Engineer: How does a nanobody grip helices that mix charged side chains with nonpolar patches? The target is a DUF86 domain-containing protein from a Bacillota bacterium.

Target: MTPEEYTQTVKTFNEYLDRMNTAVEHICEDLQESDYQELNMTMPAVVEGLAWIYEAATEFVRLGKIEAGEFHSFEGLVGNLGEAMENHDYLLLHDLMEFELIPLLKRFKIVDDQIN

Starting nanobody: QVQLVETGGGLVQTGGSLRLSCKASGRSINPYDMGWFRQAPGKERDFVAKISYNGRSTTYADSVKGRFTISRDNASNMVYLLMNNLKPEDTAVYYCAAELAVYPPGRIDNTPDYWGQGTQVTVSS

Structure prediction before any mutation:
Amino acid sequence: MTPEEYTQTVKTFNEYLDRMNTAVEHICEDLQESDYQELNMTMPAVVEGLAWIYEAATEFVRLGKIEAGEFHSFEGLVGNLGEAMENHDYLLLHDLMEFELIPLLKRFKIVDDQIN
Amino acid sequence: QVQLVETGGGLVQTGGSLRLSCKASGRSINPYDMGWFRQAPGKERDFVAKISYNGRSTTYADSVKGRFTISRDNASNMVYLLMNNLKPEDTAVYYCAAELAVYPPGRIDNTPDYWGQGTQVTVSS
Repeated sequence: MTPEEYTQTVKTFNEYLDRMNTAVEHICEDLQESDYQELNMTMPAVVEGLAWIYEAATEFVRLGKIEAGEFHSFEGLVGNLGEAMENHDYLLLHDLMEFELIPLLKRFKIVDDQIN
Repeated sequence: QVQLVETGGGLVQTGGSLRLSCKASGRSINPYDMGWFRQAPGKERDFVAKISYNGRSTTYADSVKGRFTISRDNASNMVYLLMNNLKPEDTAVYYCAAELAVYPPGRIDNTPDYWGQGTQVTVSS
């Protein structure tokens, strides 16, 4: 991977993390108001996006840019999110998103001065 | 939940300019990617421009690149399309659109979640 390819990959990854967090914050607001209409419309994209983040994060763990412990926390969280959605446990879903997912995705951002 | 209302359409001569406005209400536009589409009589609705939720990324259809500029003002809940050097082929109903669905990079899905009612732009020769 060339330095230019690495720089672009990190930029893409960080931008998508920010995009995902903005969408998740909006979903959390809706969940607090018991408004599930947009949730059903957006969650397929969220699930696909989290899978993409998982794959990209695996590569950054291999490169030593994301700590393995943070990655394992993400894996567990995705599983818990899936269970909450499957059970229609919207209170749990909200809490997982607001208090675990959003902070974790912020910690996933690659802070590498060589590329900024 | 978000309602979009377009204004600023009208009749303009070839080479002229117009600025379309899209007022959003009901909810803040902050989490949405916002876009403009257009539909000429008897044709399918075509992509014109899109601006990311944070305003840092814009995309234009080739036919309007260099002539049209999309912008957003989250504080006023407004989206704009500045159209310069208008041509008769730009004649269409222009629609504002909002998209929350957050598909991963490289996935192309231009199916907005919300649409405005449209505003007519007519460019005379």

Analyst: It has to pair the charges while covering the patches. All structures and binding changes here are computed, not measured. Numbering is sequential along each chain, with no antibody scheme.

Engineer: In the binder's CDR3, A101 grazes target T42 and A45, while Y114 hydrogen-bonds to target E38 and rests against M41. Does A101->F with Y114->V gain or lose affinity?

Analyst: It loses a great deal of predicted affinity. F101 meets target R19, but V114 makes no lasting contact. Losing the tyrosine may be responsible, though neither mutation is isolated.

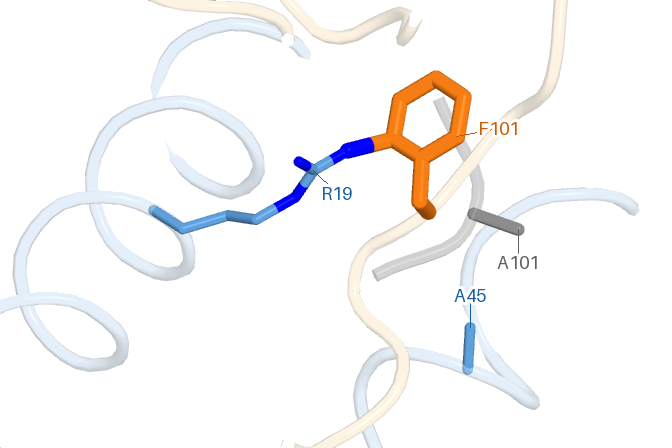
A101->F beside target R19 and A45, with the old side chain gray, the new one orange and target residues blue. The close-ups each come from a single predicted structure, whose polar contacts are dashed; the text goes by what most predictions agree on, which may be fewer bonds.

Engineer: Binder R107 forms a salt bridge with target E48. How does R107->A look, with Y114->P replacing that same tyrosine?

Analyst: Poor; modelled binding deteriorates sharply. A107 only brushes E48, P114 disengages, and two backbone hydrogen bonds to target R19 disappear while one forms. Abandoning two glutamate partners is a plausible cause.

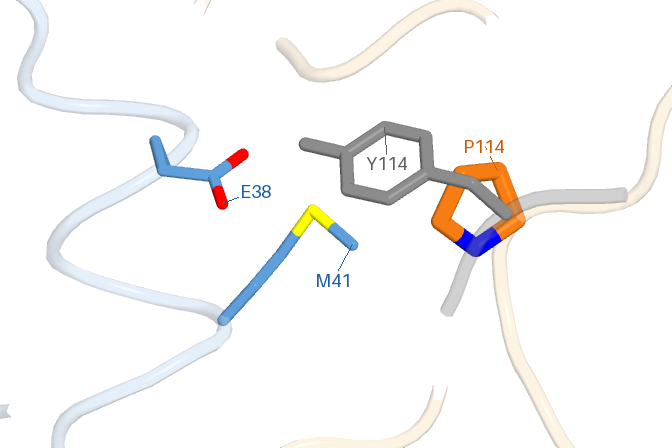
Y114->P beside target E38 and M41.

Engineer: Y53, in CDR2, lies against target R19 and T22. Summarise the consequence of Y53->V with Y114->H.

Analyst: Greatly reduced binding is predicted. V53 merely skims R19, as H114 does target E38 and M41. Both replacements may be too short to cover what the tyrosines cover.

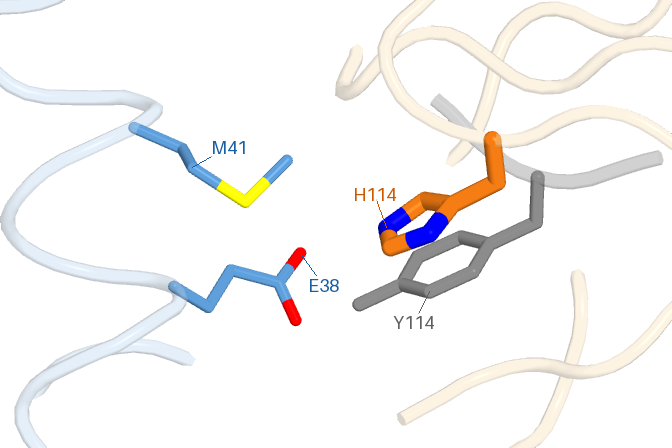
Y114->H beside target E38 and M41.

Engineer: P31, in CDR1, touches target H26 and makes a backbone hydrogen bond to R19. Does P31->I, with R107->K at the E48 bridge, compromise binding?

Analyst: No, it's a predicted improvement, and becomes the reference, the design that mutations build on. I31 trades the hydrogen bond for packing across target T22 and H26, and K107 keeps the bridge. Binder Q1 and R27 gain contacts with target E38, while binder Y32 loses its hydrogen bonds, so the benefit may come from a wider resettling.

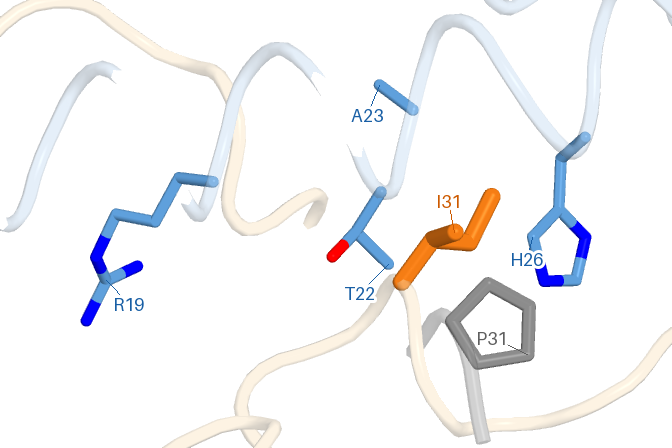
P31->I among target R19, T22, A23 and H26.

Engineer: Binder S52 grazes target R19. Binder V102 now nestles against target M20, A23, A45 and V46, with a backbone hydrogen bond to Y16. Does S52->D with V102->L hold the target more firmly?

Analyst: No, far less firmly in the model. Both positions keep their contacts and only binder R27's bond to target T42 goes, so the contacts explain little. Leucine might crowd the patch, or aspartate might be costly to desolvate.

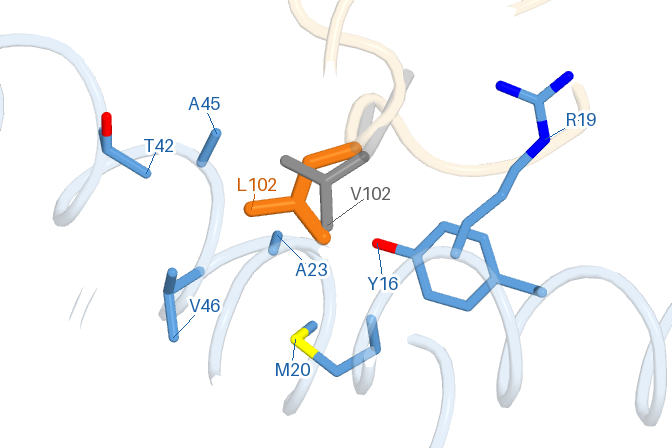
V102->L among target Y16, M20, A23, A45 and V46.

Engineer: Would I regret ordering S52->G with Y53->W, changing both CDR2 neighbours of target R19?

Analyst: Probably; expected binding gets much worse. G52 loses touch, and W53 keeps target R19 but leaves T22. Glycine may also loosen the loop.

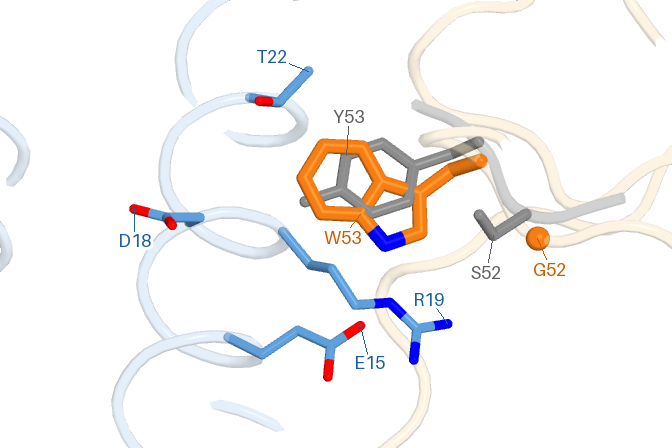
Y53->W and S52->G near target E15, D18, R19 and T22.

Engineer: Binder N30 skims target T22 and H26, and binder P104 sits against target E48 and W52. Does N30->D with P104->V gain or lose affinity?

Analyst: It gains predicted affinity, and both mutations carry forward. Binder D30 hydrogen-bonds to H26 and packs against it, while V104 keeps proline's partners. A carboxylate suits a histidine donor, which may explain the gain, although valine could contribute.

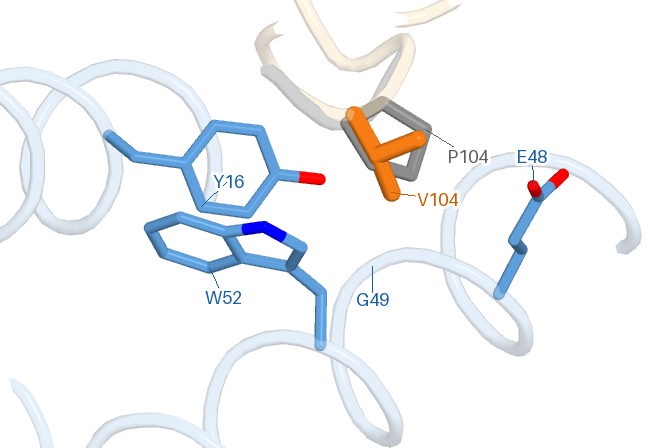
P104->V near target Y16, E48, G49 and W52.

Engineer: In CDR3, G106 has no stable contact and K107 bridges to target E48. How does G106->N with K107->R look?

Analyst: Promising: computed binding improves, making this the reference. N106 only brushes target W52 and R107 holds no lasting contact, so the contacts don't explain it. Replacing glycine might steady the loop.

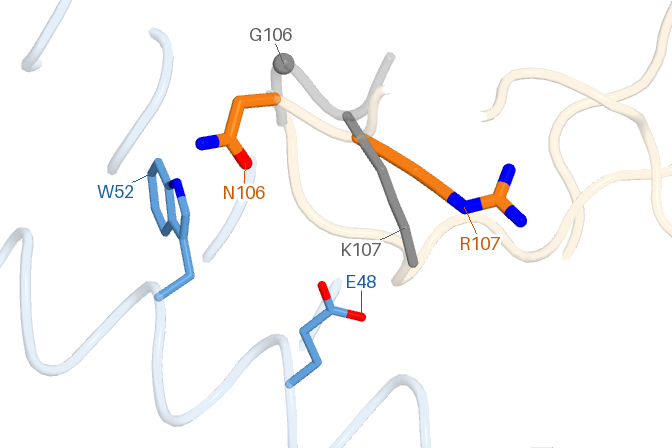
K107->R and G106->N near target E48 and W52.

Engineer: Binder A101 now makes a backbone hydrogen bond to target R19, and Y53 still covers R19 and T22. Summarise Y53->K with A101->I.

Analyst: Much weaker predicted binding. K53 touches R19 and hydrogen-bonds to T22, while I101 keeps its bond and contacts both. Positive charge near the arginine, or crowding at 101, may outweigh those additions.

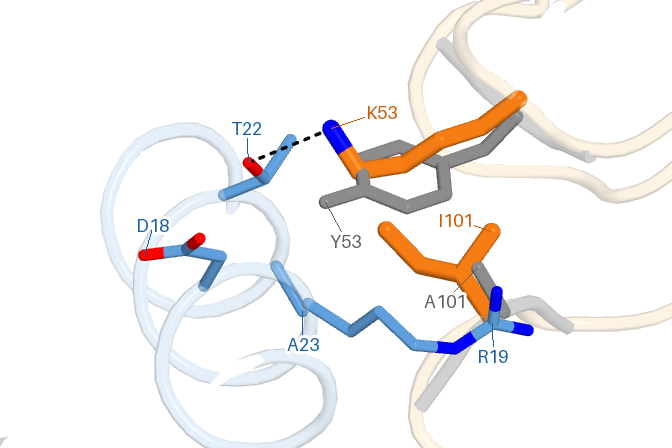
Y53->K and A101->I near target D18, R19, T22 and A23.

Engineer: Binder I31 rests on target H26. Does I31->R, with Y53->W over target R19 and T22, compromise binding?

Analyst: No, it roughly matches the reference in the prediction, and isn't kept. R31 retains H26 and bridges to target D30 and E38, while W53 spreads over target E15, D18, R19 and T22. Binder R27 loses its bridge to target D30, so the gains may partly be exchanges.

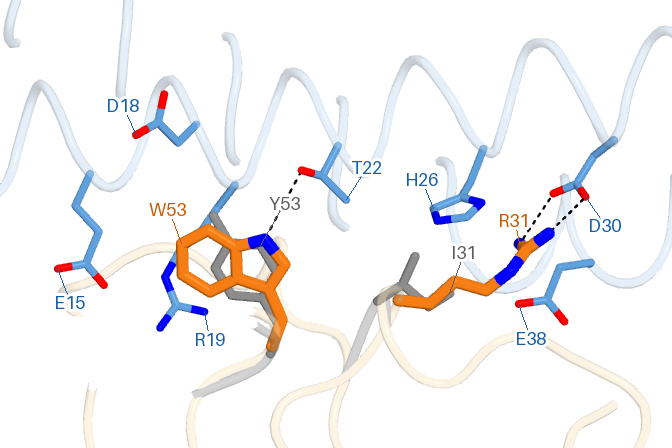
Y53->W and I31->R with target E15, D18, R19, T22, H26, D30 and E38.

Engineer: Binder Y114 now only grazes target M41. Does Y114->E, with Y53->R replacing the ring on target R19 and T22, bind more firmly?

Analyst: No, it is expected to bind far less firmly. R53 keeps only T22, and E114 finds no partner. Repulsion may act at either site, from target R19 or E38.

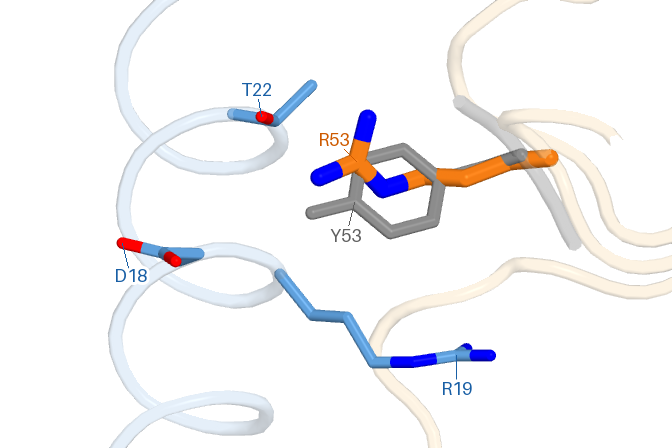
Y53->R beside target D18, R19 and T22.

Engineer: Binder S52 skims target R19, and Y103 in CDR3 leans on target A45. Would I regret S52->A with Y103->F?

Analyst: Probably; modelled binding gets worse. The contacts are unchanged and offer no explanation. Each mutation removes a hydroxyl, which might support loop shape or solvation.

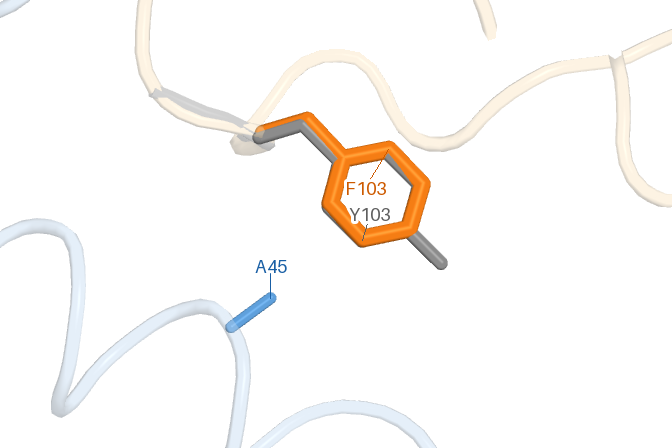
Y103->F beside target A45.

Engineer: D33, in CDR1, forms a salt bridge with target R19, which binder Y53 also touches. Does D33->A with Y53->E gain or lose affinity?

Analyst: It loses predicted affinity. A33 disengages, E53 takes over the bridge without touching target T22, and binder A101 loses its bond to R19. A relocated charge apparently cannot replace the aspartate and ring together.

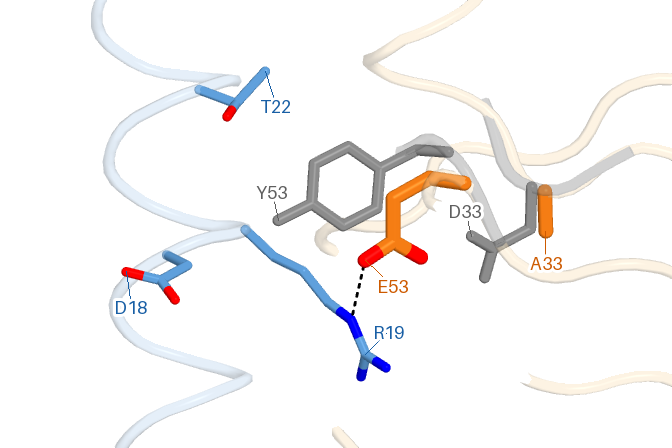
Y53->E and D33->A near target D18, R19 and T22.

Engineer: How does Y53->W look with V102->P, changing the ring on target R19 and the valine in the nonpolar patch?

Analyst: Poor; computed binding falls steeply. W53 reaches target E15 and D18 but leaves T22. P102 keeps valine's contacts and adds R19, yet neighbouring A101 loses its backbone bond, suggesting that proline distorts CDR3.

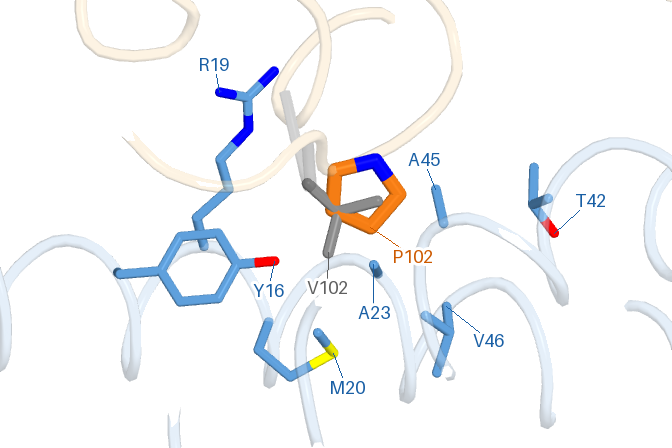
V102->P among target Y16, R19, M20, A23, A45 and V46.

Engineer: Binder I31 touches target H26, and binder D33 pairs with target R19. Summarise I31->L with D33->R.

Analyst: Severely reduced binding in the model. L31 keeps H26 and adds target A23, but R33 puts positive charge beside R19. Turning attraction into repulsion is the likelier cause.

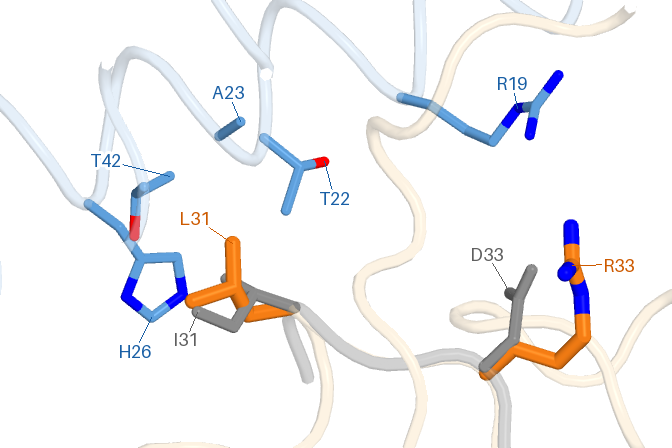
I31->L and D33->R near target R19, T22, A23, H26 and T42.

Engineer: Does Y53->Q with V102->A compromise binding, given that the old residues cover target R19 and T22 and the patch around M20?

Analyst: Yes, it is predicted to. Q53 keeps only R19, and A102 retains the backbone bond to target Y16 but loses its packing. Less buried nonpolar surface probably accounts for the decline.

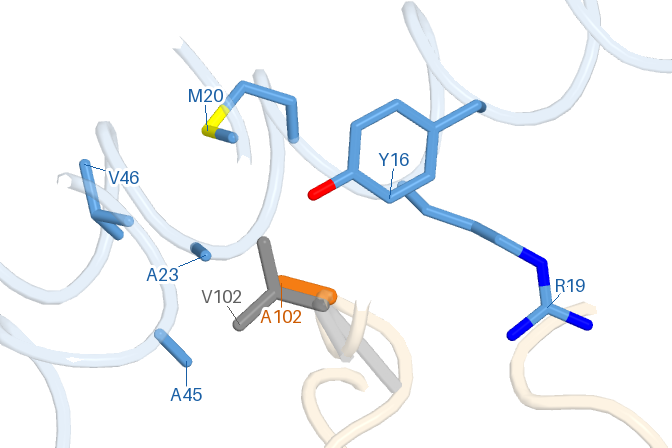
V102->A among target Y16, M20, A23, A45 and V46.

Engineer: Which design comes out best overall?

Analyst: The one carrying N30->D, P31->I, P104->V and G106->N, with position 107 back to arginine. Its predicted binding is far better than the start's, and its interface is modelled with confidence.

Final nanobody: QVQLVETGGGLVQTGGSLRLSCKASGRSIDIYDMGWFRQAPGKERDFVAKISYNGRSTTYADSVKGRFTISRDNASNMVYLLMNNLKPEDTAVYYCAAELAVYVPNRIDNTPDYWGQGTQVTVSS

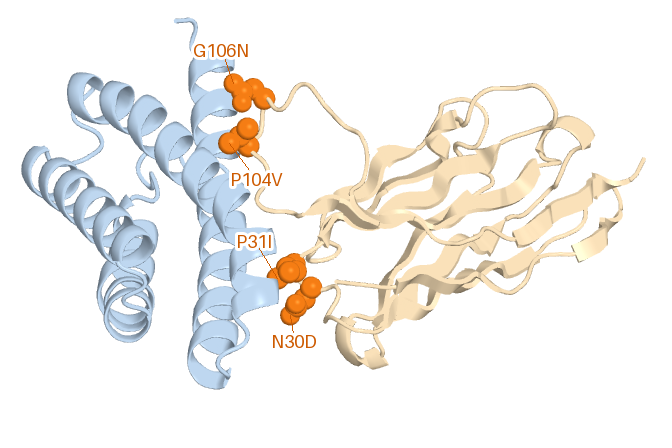
The final complex, with the target pale blue, the binder pale orange and side chains that differ from the start as orange spheres.

Engineer: What does this target want from a binder?

Analyst: Every variant pairs two mutations, so single-position preferences are inferences. Around target R19, the predictions favor an acid at binder 33, tyrosine at 53 and a backbone bond from a small residue at 101. At target H26 they favor aspartate at binder 30 beside isoleucine at 31, while binder R27 pairs with target D30 and E38. CDR3 supplies the nonpolar core: V102 against target M20, A23, A45 and V46, Y103 on A45, and V104 and P105 against W52.

They disfavor positive charge at binder 33 or 53, and resizing or rigidifying V102. Every variant replacing binder S52 or Y114 also fares worse, even where those residues hardly touch the target, and extra contacts alone do not ensure better predicted binding.